# Fitting a minibinder to a tail fiber assembly protein

A lone cysteine sat on a strand in the binding site of this target, a tail fiber assembly protein from Enterobacter. The rest of the site mixed nonpolar side chains, exposed backbone and charges of both signs. A 70-residue minibinder met it with two helices.

Target sequence: MNNLGTFKRYTPESPPVPGAAYIKNADGTDWYTITWDKERIAGNIYAATDAEGKIICVTDDGSALFPVDMTVWEIPENDAPEGILTDGYNARIIDGVYSLDQVVIARGTQSSLLREAKDKIAILQDAVDLNMATEVEKFLLIEWKKYRVLVYRVQPGEDWPPKPE

Starting binder: RRERYREIIRRFYAFFREIHKEMQKRFKEEYPKDTGGKDNEEEFRKVFQPLFNQVIAELFEILREILKKN

The predicted pose of the binder on its target:
Amino acid sequence: MNNLGTFKRYTPESPPVPGAAYIKNADGTDWYTITWDKERIAGNIYAATDAEGKIICVTDDGSALFPVDMTVWEIPENDAPEGILTDGYNARIIDGVYSLDQVVIARGTQSSLLREAKDKIAILQDAVDLNMATEVEKFLLIEWKKYRVLVYRVQPGEDWPPKPE
Amino acid sequence: RRERYREIIRRFYAFFREIHKEMQKRFKEEYPKDTGGKDNEEEFRKVFQPLFNQVIAELFEILREILKKN
């Protein structure tokens, strides 16, 4: 991925559209020089970060981005991290390395495991309620309920409890 | 704090992206057919988008000043 640098407001000597806003990076490259190149922006994803590398905006249409006082990363679509367009708002780019926030990953995992446990418990509970449950199913119902409580209590950075058989 | 500021800016960028799409669509569909209309997307990009970006830039400047005071 390419670090385009930090874009800041400036006043062009002869602005193409009077009264409009213009930004350029430290190399003197105007943001419109990049985004008015249709072929360039069509092949790239753009991520704008704050000074700490936290992604503020990410888009597959660079012409919709106006990154004032932000650092911009140009990322070829073929090399883009999976899920960056949906999860990137909870991510950082530090020295060209994309990483998700540990808290967001943990919450996503927790939500997924709770949903699975809910589905398992619902079926097993129906079997018990209808007097159709085997002894194994009665045992599994208890184990899935315990598992659900443990998953709910996991804090970011802690290990996940093992799934019932 | 800084997370609150980042979240507010993210919400505005999401909103502006939706406005940008809607304006692009309306500009393509609603401009007088007598004007040729063939380069409506180019006129949107070259003329309306820089003016829209002026609004974005001013809004973020105002937000930054408000958040500094708090």
């Amino acid at each position: 991925m390419n670090n385009l640098g930090t874009f800041k407001r400036y006043t062009p000597e002869s602005p193409p559209v009077p009264g409009a806003a213009y930004i350029k990076n430290a190399d003197g490259t105007d943001w419109y020089t990049i985004t008015w190149d249709k072929e360039r922006i069509a092949g790239n994803i753009y991520a704008a970060t704050d000074a700490e590398g936290k992604i503020i905006c990410v888009t597959d249409d660079g012409s919709a981005l106006f990154p004032v006082d932000m650092t911009v990363w140009e990322i070829p679509e073929n090399d883009a991290p999976e899920g960056i367009l949906t999860d990137g708002y909870n991510a950082r780019i530090i020295d060209g390395v994309y990483s998700l926030d540990q808290v967001v990953i943990a919450r996503g995992t927790q939500s997924s495991l709770l949903r699975e446990a809910k589905d398992k418990i619902a079926i097993l509970q129906d079997a018990v309620d209808l007097n159709m449950a085997t002894e194994v199913e009665k045992f599994l119902l208890i184990e899935w309920k315990k598992y659900r409580v443990l998953v709910y209590r996991v804090q970011p950075g802690e290990d996940w409890p093992p799934k019932p058989e | 704090r800084r997370e609150r500021y980042r979240e507010i800016i993210r919400r505005f960028y999401a909103f502006f992206r939706e406005i940008h799409k809607e304006m692009q669509k309306r500009f393509k569909e609603e401009y007088p057919k007598d004007t040729g209309g063939k380069d409506n997307e180019e006129e949107f990009r070259k003329v309306f988008q820089p003016l829209f970006n002026q609004v974005i830039a001013e809004l973020f400047e105002i937000l930054r000043e408000i958040l500094k005071k708090n």

Every structure and binding verdict here came from computation, not measurement. A script chose the replacements, and each candidate was compared with the working design, the best one so far.

## 1. R17M

R17M was flagged as raising predicted affinity. On the binder's first helix, Arg17 had hydrogen-bonded to target Tyr89. Methionine instead rested against target Thr59 and Ala64, a patch that apparently suited a flexible, nonpolar side chain. The replacement was kept.

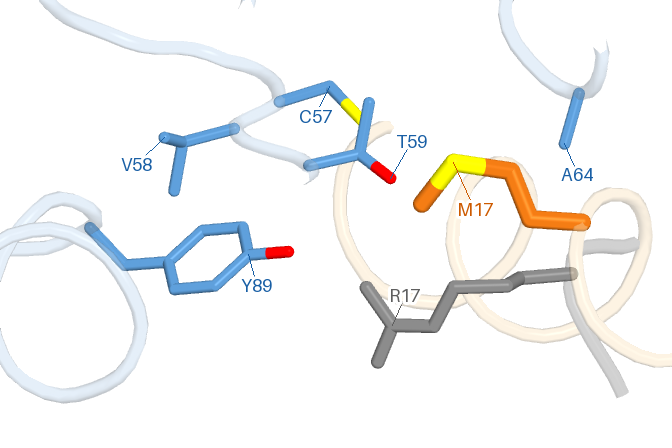
R17M near target Thr59, Ala64 and Tyr89, with the old side chain gray, the new one orange and target residues blue. Each close-up shows one of several predicted models, with close polar atoms joined by dashes; the text counts only contacts that most of the models share.

## 2. R10Q + A57D

Checked in silico, R10Q + A57D looked like an upgrade. Binder Gln10 shed arginine's charge but retained its hydrogen bonds to the backbone of target Ile55 and Tyr89. On the second helix, Asp57 formed a salt bridge with target Arg9, which alanine had simply leaned against. Either could have helped, and both were carried forward.

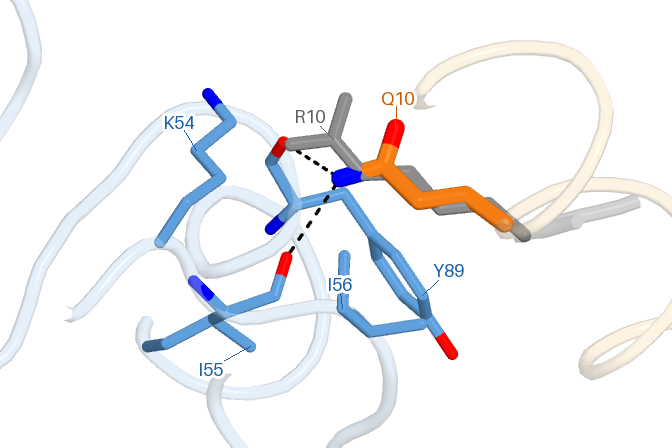
R10Q beside target Lys54, Ile55, Ile56 and Tyr89.

## 3. Q10G + K46R + Q54Y

For this binder, Q10G + K46R + Q54Y was predicted to hinder binding severely. Glycine lost position 10's hydrogen bonds and only grazed target Ile56. Arg46 stayed against target Trp36, while Tyr54 gave up a hydrogen bond to target Arg9. The missing bonds plausibly contributed, and the candidate was dropped.

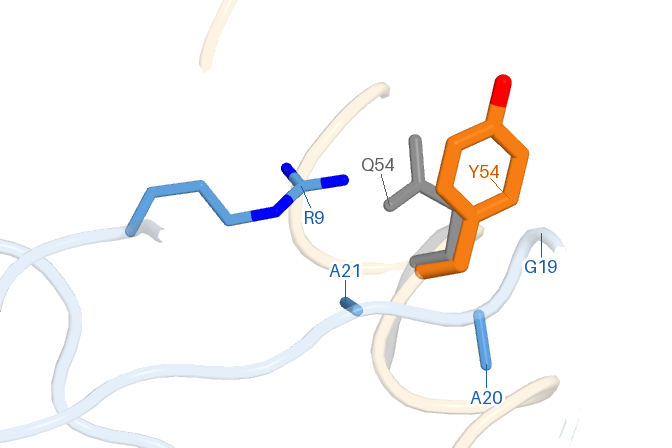
Q54Y beside target Arg9, Ala20 and Ala21.

## 4. E42D

After E42D, the binder was expected to bind about as before. Its Glu42 had no stable partner, and the shorter aspartate merely brushed target Lys38. The working design stayed as it was.

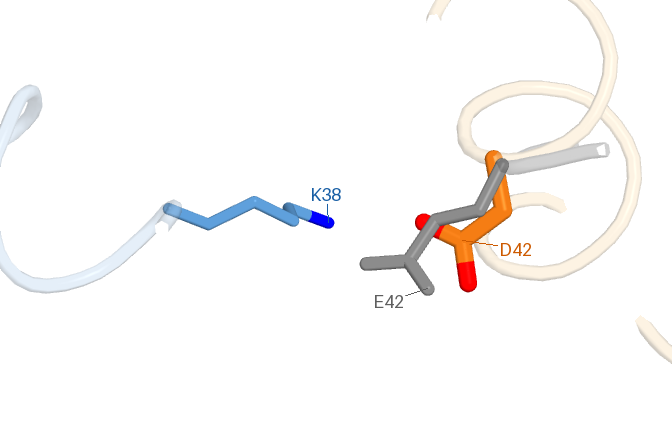
E42D near target Lys38.

## 5. Q10E + E42Y + Q54E + D57E

The computed outcome of Q10E + E42Y + Q54E + D57E was a large loss. Binder Glu10 lost both hydrogen bonds to the target backbone, probably because glutamate lacks a donor group. Glu54 gained a salt bridge to target Arg9, but Glu57 surrendered its own and lay against target Phe66 and Val68. Tyr42 found no lasting contact. None was kept.

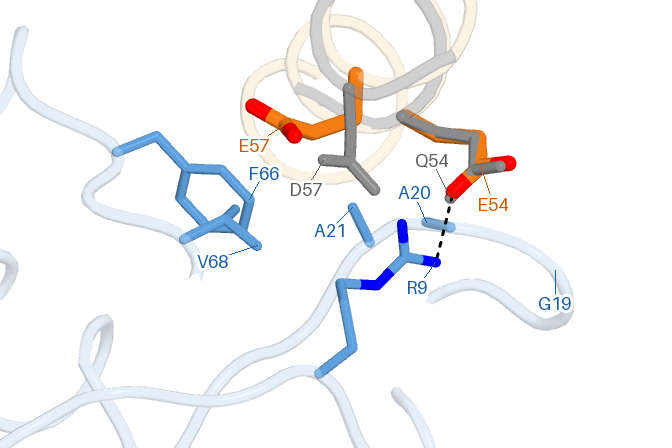
Q54E + D57E among target Arg9, Ala20, Ala21, Phe66 and Val68.

## 6. Y13D + M17R

Y13D + M17R sent predicted affinity sharply down and was discarded. Binder Tyr13 had covered target Ile56, Cys57 and Met70, while Met17 had met target Thr59 and Ala64. The candidate could not be placed reliably, but putting charges against this largely nonpolar surface was a plausible cause.

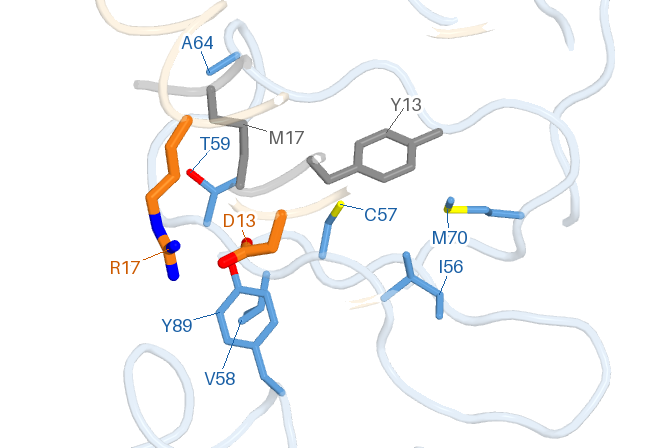
Y13D + M17R laid onto the earlier design's pose, near target Ile56, Cys57, Ala64 and Met70.

## 7. P50L + N53D + Q54N

In silico, P50L + N53D + Q54N looked like a major downgrade. Binder Pro50 had nestled against target Tyr22 and Tyr32, while Asn53 and Gln54 had hydrogen-bonded to target Tyr32 and Arg9, respectively. No trustworthy arrangement emerged, and the three effects could not be separated. All were dropped.

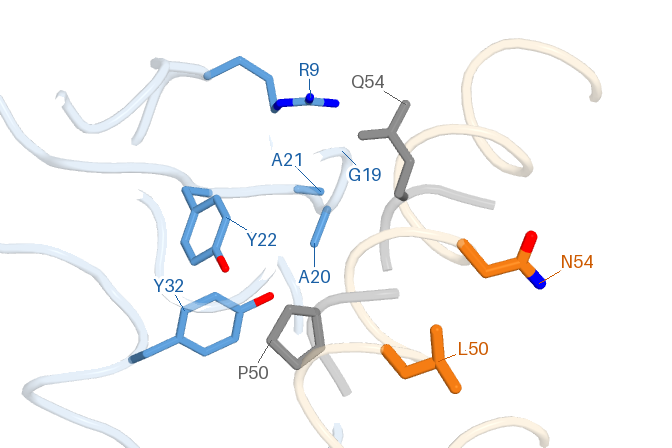
P50L + Q54N overlaid on the earlier pose, with target Arg9, Ala21, Tyr22 and Tyr32.

## 8. Q10E + Q49E + L51T

Q10E + Q49E + L51T greatly hindered modelled binding and was set aside. Both binder glutamines had hydrogen-bonded to target backbone, Gln49 at Ser63, and Leu51 had touched target Val17 and Ala20. The new geometry was uncertain, though swapping amides for acids may have removed useful donors.

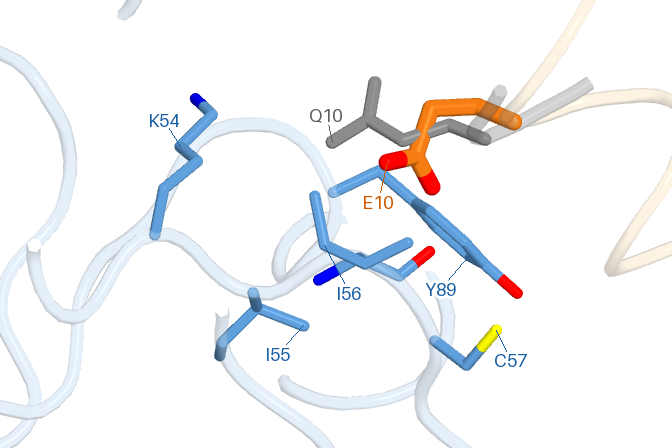
Q10E overlaid on the earlier pose, beside target Ile55, Ile56 and Tyr89.

## 9. R6I + K46Y + P50L + D57R

After R6I + K46Y + P50L + D57R, the binder was predicted to hold far more loosely. Its placement was unresolved, but charge offered a possible explanation. Isoleucine could not reproduce Arg6's salt bridges to target Asp50 and Glu52, and Arg57 reversed the charge that had paired with target Arg9. The working design stood.

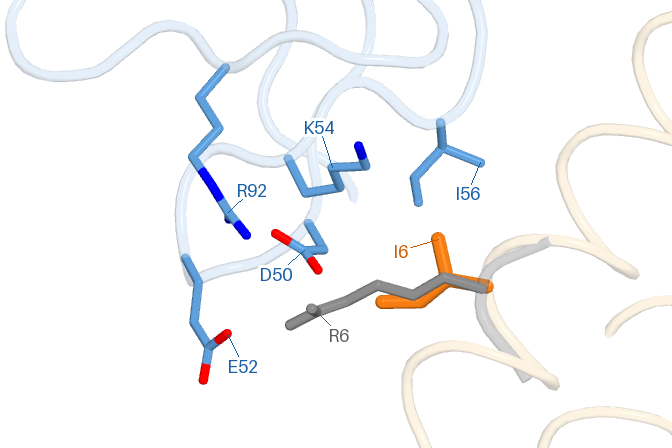
R6I near target Asp50, Glu52, Lys54 and Arg92.

## 10. H20Y + E42D + P50I

The predicted outcome of H20Y + E42D + P50I was an improvement. Binder Ile50 lost proline's backbone hydrogen bond to target Ala21, but extended its packing beyond target Tyr22 and Tyr32 to Pro16, Val17 and Trp36. That hydrophobic cluster seemed well suited to a branched side chain.

Binder Asp42 now formed a salt bridge with target Lys38, although E42D alone had made little difference. Tyr20 stayed against target Ser63 and Ala64 without histidine's hydrogen bond. All three entered the working design.

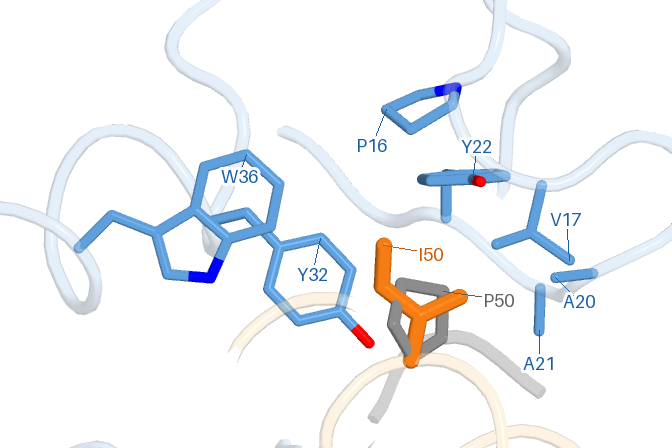
P50I among target Pro16, Val17, Tyr22, Tyr32 and Trp36.

## 11. Y13A + K21L + K46R

Y13A + K21L + K46R was flagged for a steep fall in predicted affinity and rejected. No dependable complex emerged. Alanine was probably too small to cover the target's Cys57 patch, and leucine could not replace binder Lys21's hydrogen bond to target Thr59 or its salt bridge to Asp60.

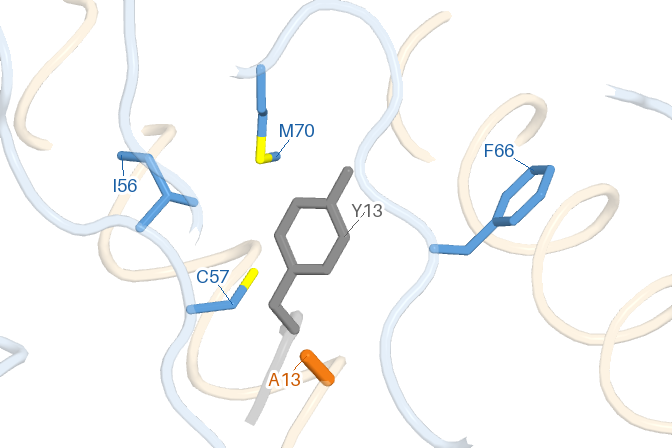
Y13A overlaid on the earlier pose, facing target Ile56, Cys57, Phe66 and Met70.

## 12. A14K + K46R

Checked computationally, A14K + K46R looked like a wash. Binder position 14 still touched target Tyr89, and position 46 still touched target Trp36. Neither replacement was adopted here, but the result suggested that K46R had not driven the earlier losses.

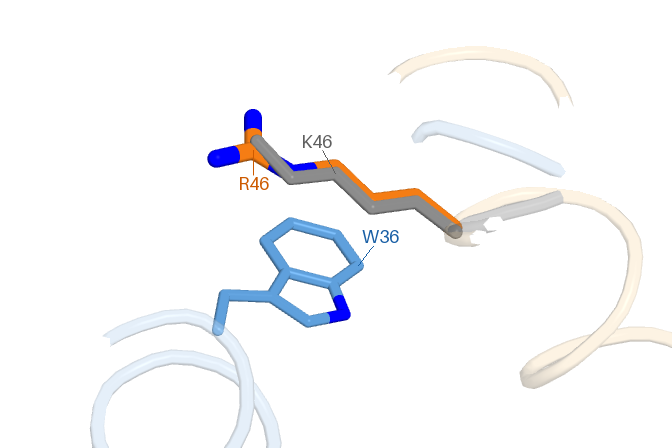
K46R against target Trp36.

## 13. Y13M + A14K + Q54T

For this binder, Y13M + A14K + Q54T helped predicted binding, and all three were retained. Met13 covered target Ile56, Cys57 and Met70 as tyrosine had, so an aromatic ring appeared unnecessary. Lys14 lay against target Tyr89. Thr54 preserved a hydrogen bond to the backbone of target Ala21 and added packing there. Such similar contacts did not clearly explain the gain.

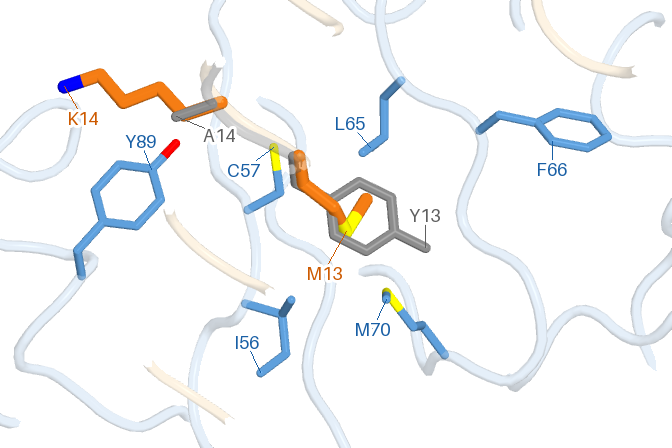
Y13M + A14K beside target Ile56, Cys57, Met70 and Tyr89.

## 14. M13A + K21L + R45M + K46R

After M13A + K21L + R45M + K46R, much weaker binding was expected, and nothing was carried forward. The binder again lacked a reliable position. As in candidate 11, shrinking residue 13 coincided with removing the lysine that paired with target Asp60, so either or both could have mattered.

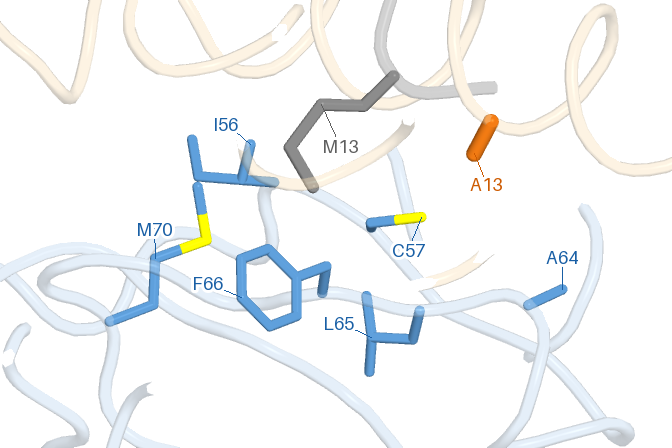
M13A overlaid on the earlier pose, near target Ile56, Cys57 and Met70.

## 15. M17P + R45M

The modelled outcome of M17P + R45M was a large loss. Binder Pro17 still touched target Cys57 and Ala64 but no longer reached Thr59, and proline may also have strained the first helix. Met45 removed a positive charge near target Lys38 without finding a partner. The pair was dropped.

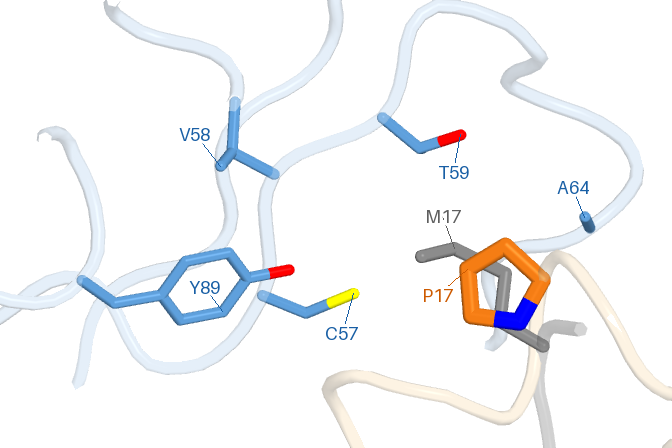
M17P beside target Cys57, Thr59 and Ala64.

## 16. M13L + D42E + E61Q

Predicted affinity stayed flat with M13L + D42E + E61Q. Binder Leu13 touched only target Cys57, and Glu42 maintained the salt bridge to target Lys38. Gln61 lost a bridge to target Arg9, while binder Arg64 gained one to target Asp69, perhaps compensating. The working design was unchanged.

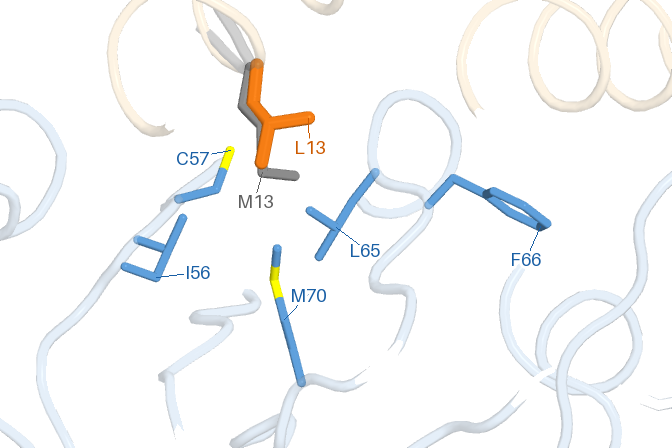
M13L facing target Ile56, Cys57 and Met70.

## 17. I9Y + K21P + D42N

In silico, I9Y + K21P + D42N looked like a severe downgrade and was discarded. With no credible placement, several explanations remained. The binder lost the charges that paired with target Asp60 and Lys38, took a proline into its first helix, and gained bulk where Ile9 had only skimmed target Ile56.

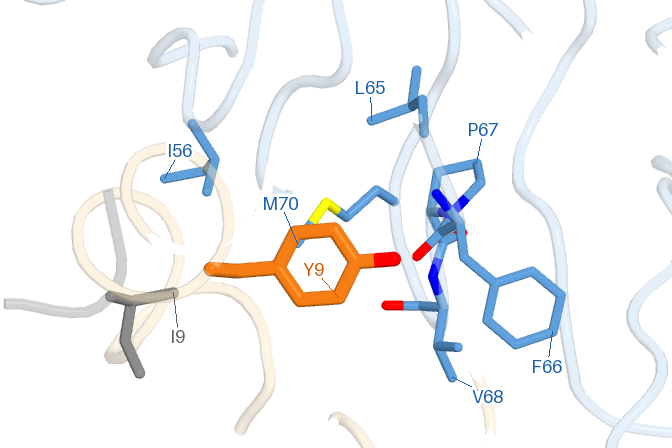
I9Y overlaid on the earlier pose, near target Ile56, Phe66 and Met70.

## 18. Q24K + E41F + R45L + E61K

Q24K + E41F + R45L + E61K was predicted to help binding, and all four were kept. Where binder Gln24 had no stable contact, lysine formed a salt bridge with target Asp61 and a hydrogen bond with Ser63. Leu45 removed a like charge near target Lys38, though neither it nor Phe41 steadily touched the target. Lys61 traded a salt bridge for probable repulsion from target Arg9, so the net gain may have concealed a cost.

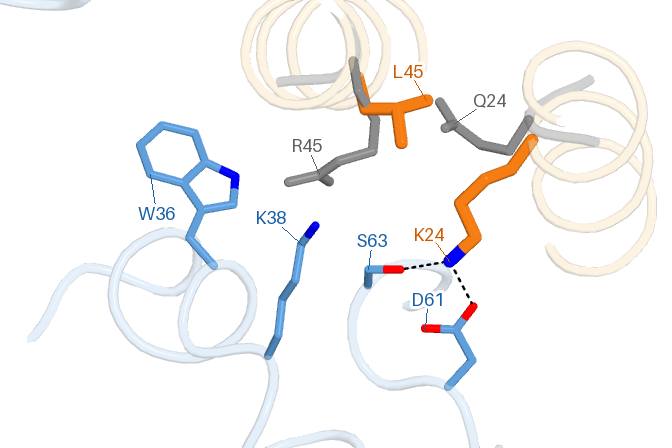
Q24K + R45L with target Trp36, Lys38, Asp61 and Ser63.

## The resulting design

Candidate 18 was the best overall, with a confidently modelled interface and far better predicted binding than the start. It carried R10Q + Y13M + A14K + R17M + H20Y + Q24K + E41F + E42D + R45L + P50I + Q54T + A57D + E61K.

Final binder: RRERYREIIQRFMKFFMEIYKEMKKRFKEEYPKDTGGKDNFDEFLKVFQILFNTVIDELFKILREILKKN

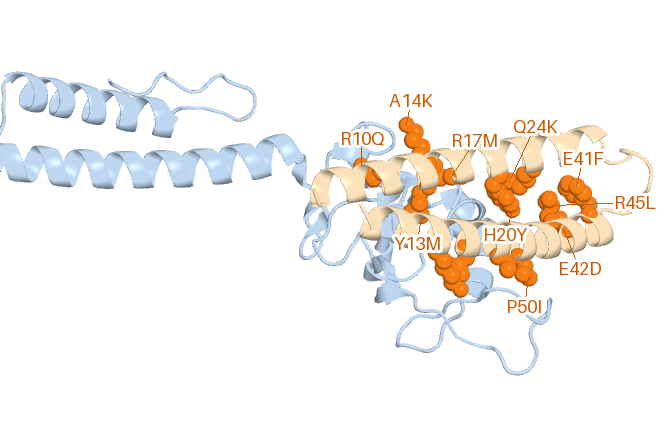
The final complex, with the target pale blue, the binder pale orange and side chains that differed from the start as orange spheres.

## What this target wanted

On the binder's first helix, the predictions favored substantial nonpolar side chains at 13 and 17, covering the surface around target Cys57. Methionine suited both, and leucine appeared tolerable at 13. Polar contacts flanked them: a neutral hydrogen-bond donor at 10 for target backbone, arginine at 6 for target Asp50 and Glu52, and lysines at 21 and 24 for target Asp60 and Asp61.

On the second helix, they favored isoleucine at 50 in the cluster around target Tyr32, with hydrogen-bonding Gln49, Asn53 and Thr54 nearby. An acid at 42 paired with target Lys38, and aspartate at 57 with target Arg9.

The predictions disfavored candidates with glycine or glutamate at binder position 10, alanine or aspartate at 13, proline at 17, or replacements that removed Lys21 or Asp57. All of those came alongside other changes, so their individual costs remained inferences. The most direct evidence was for methionine over arginine at 17.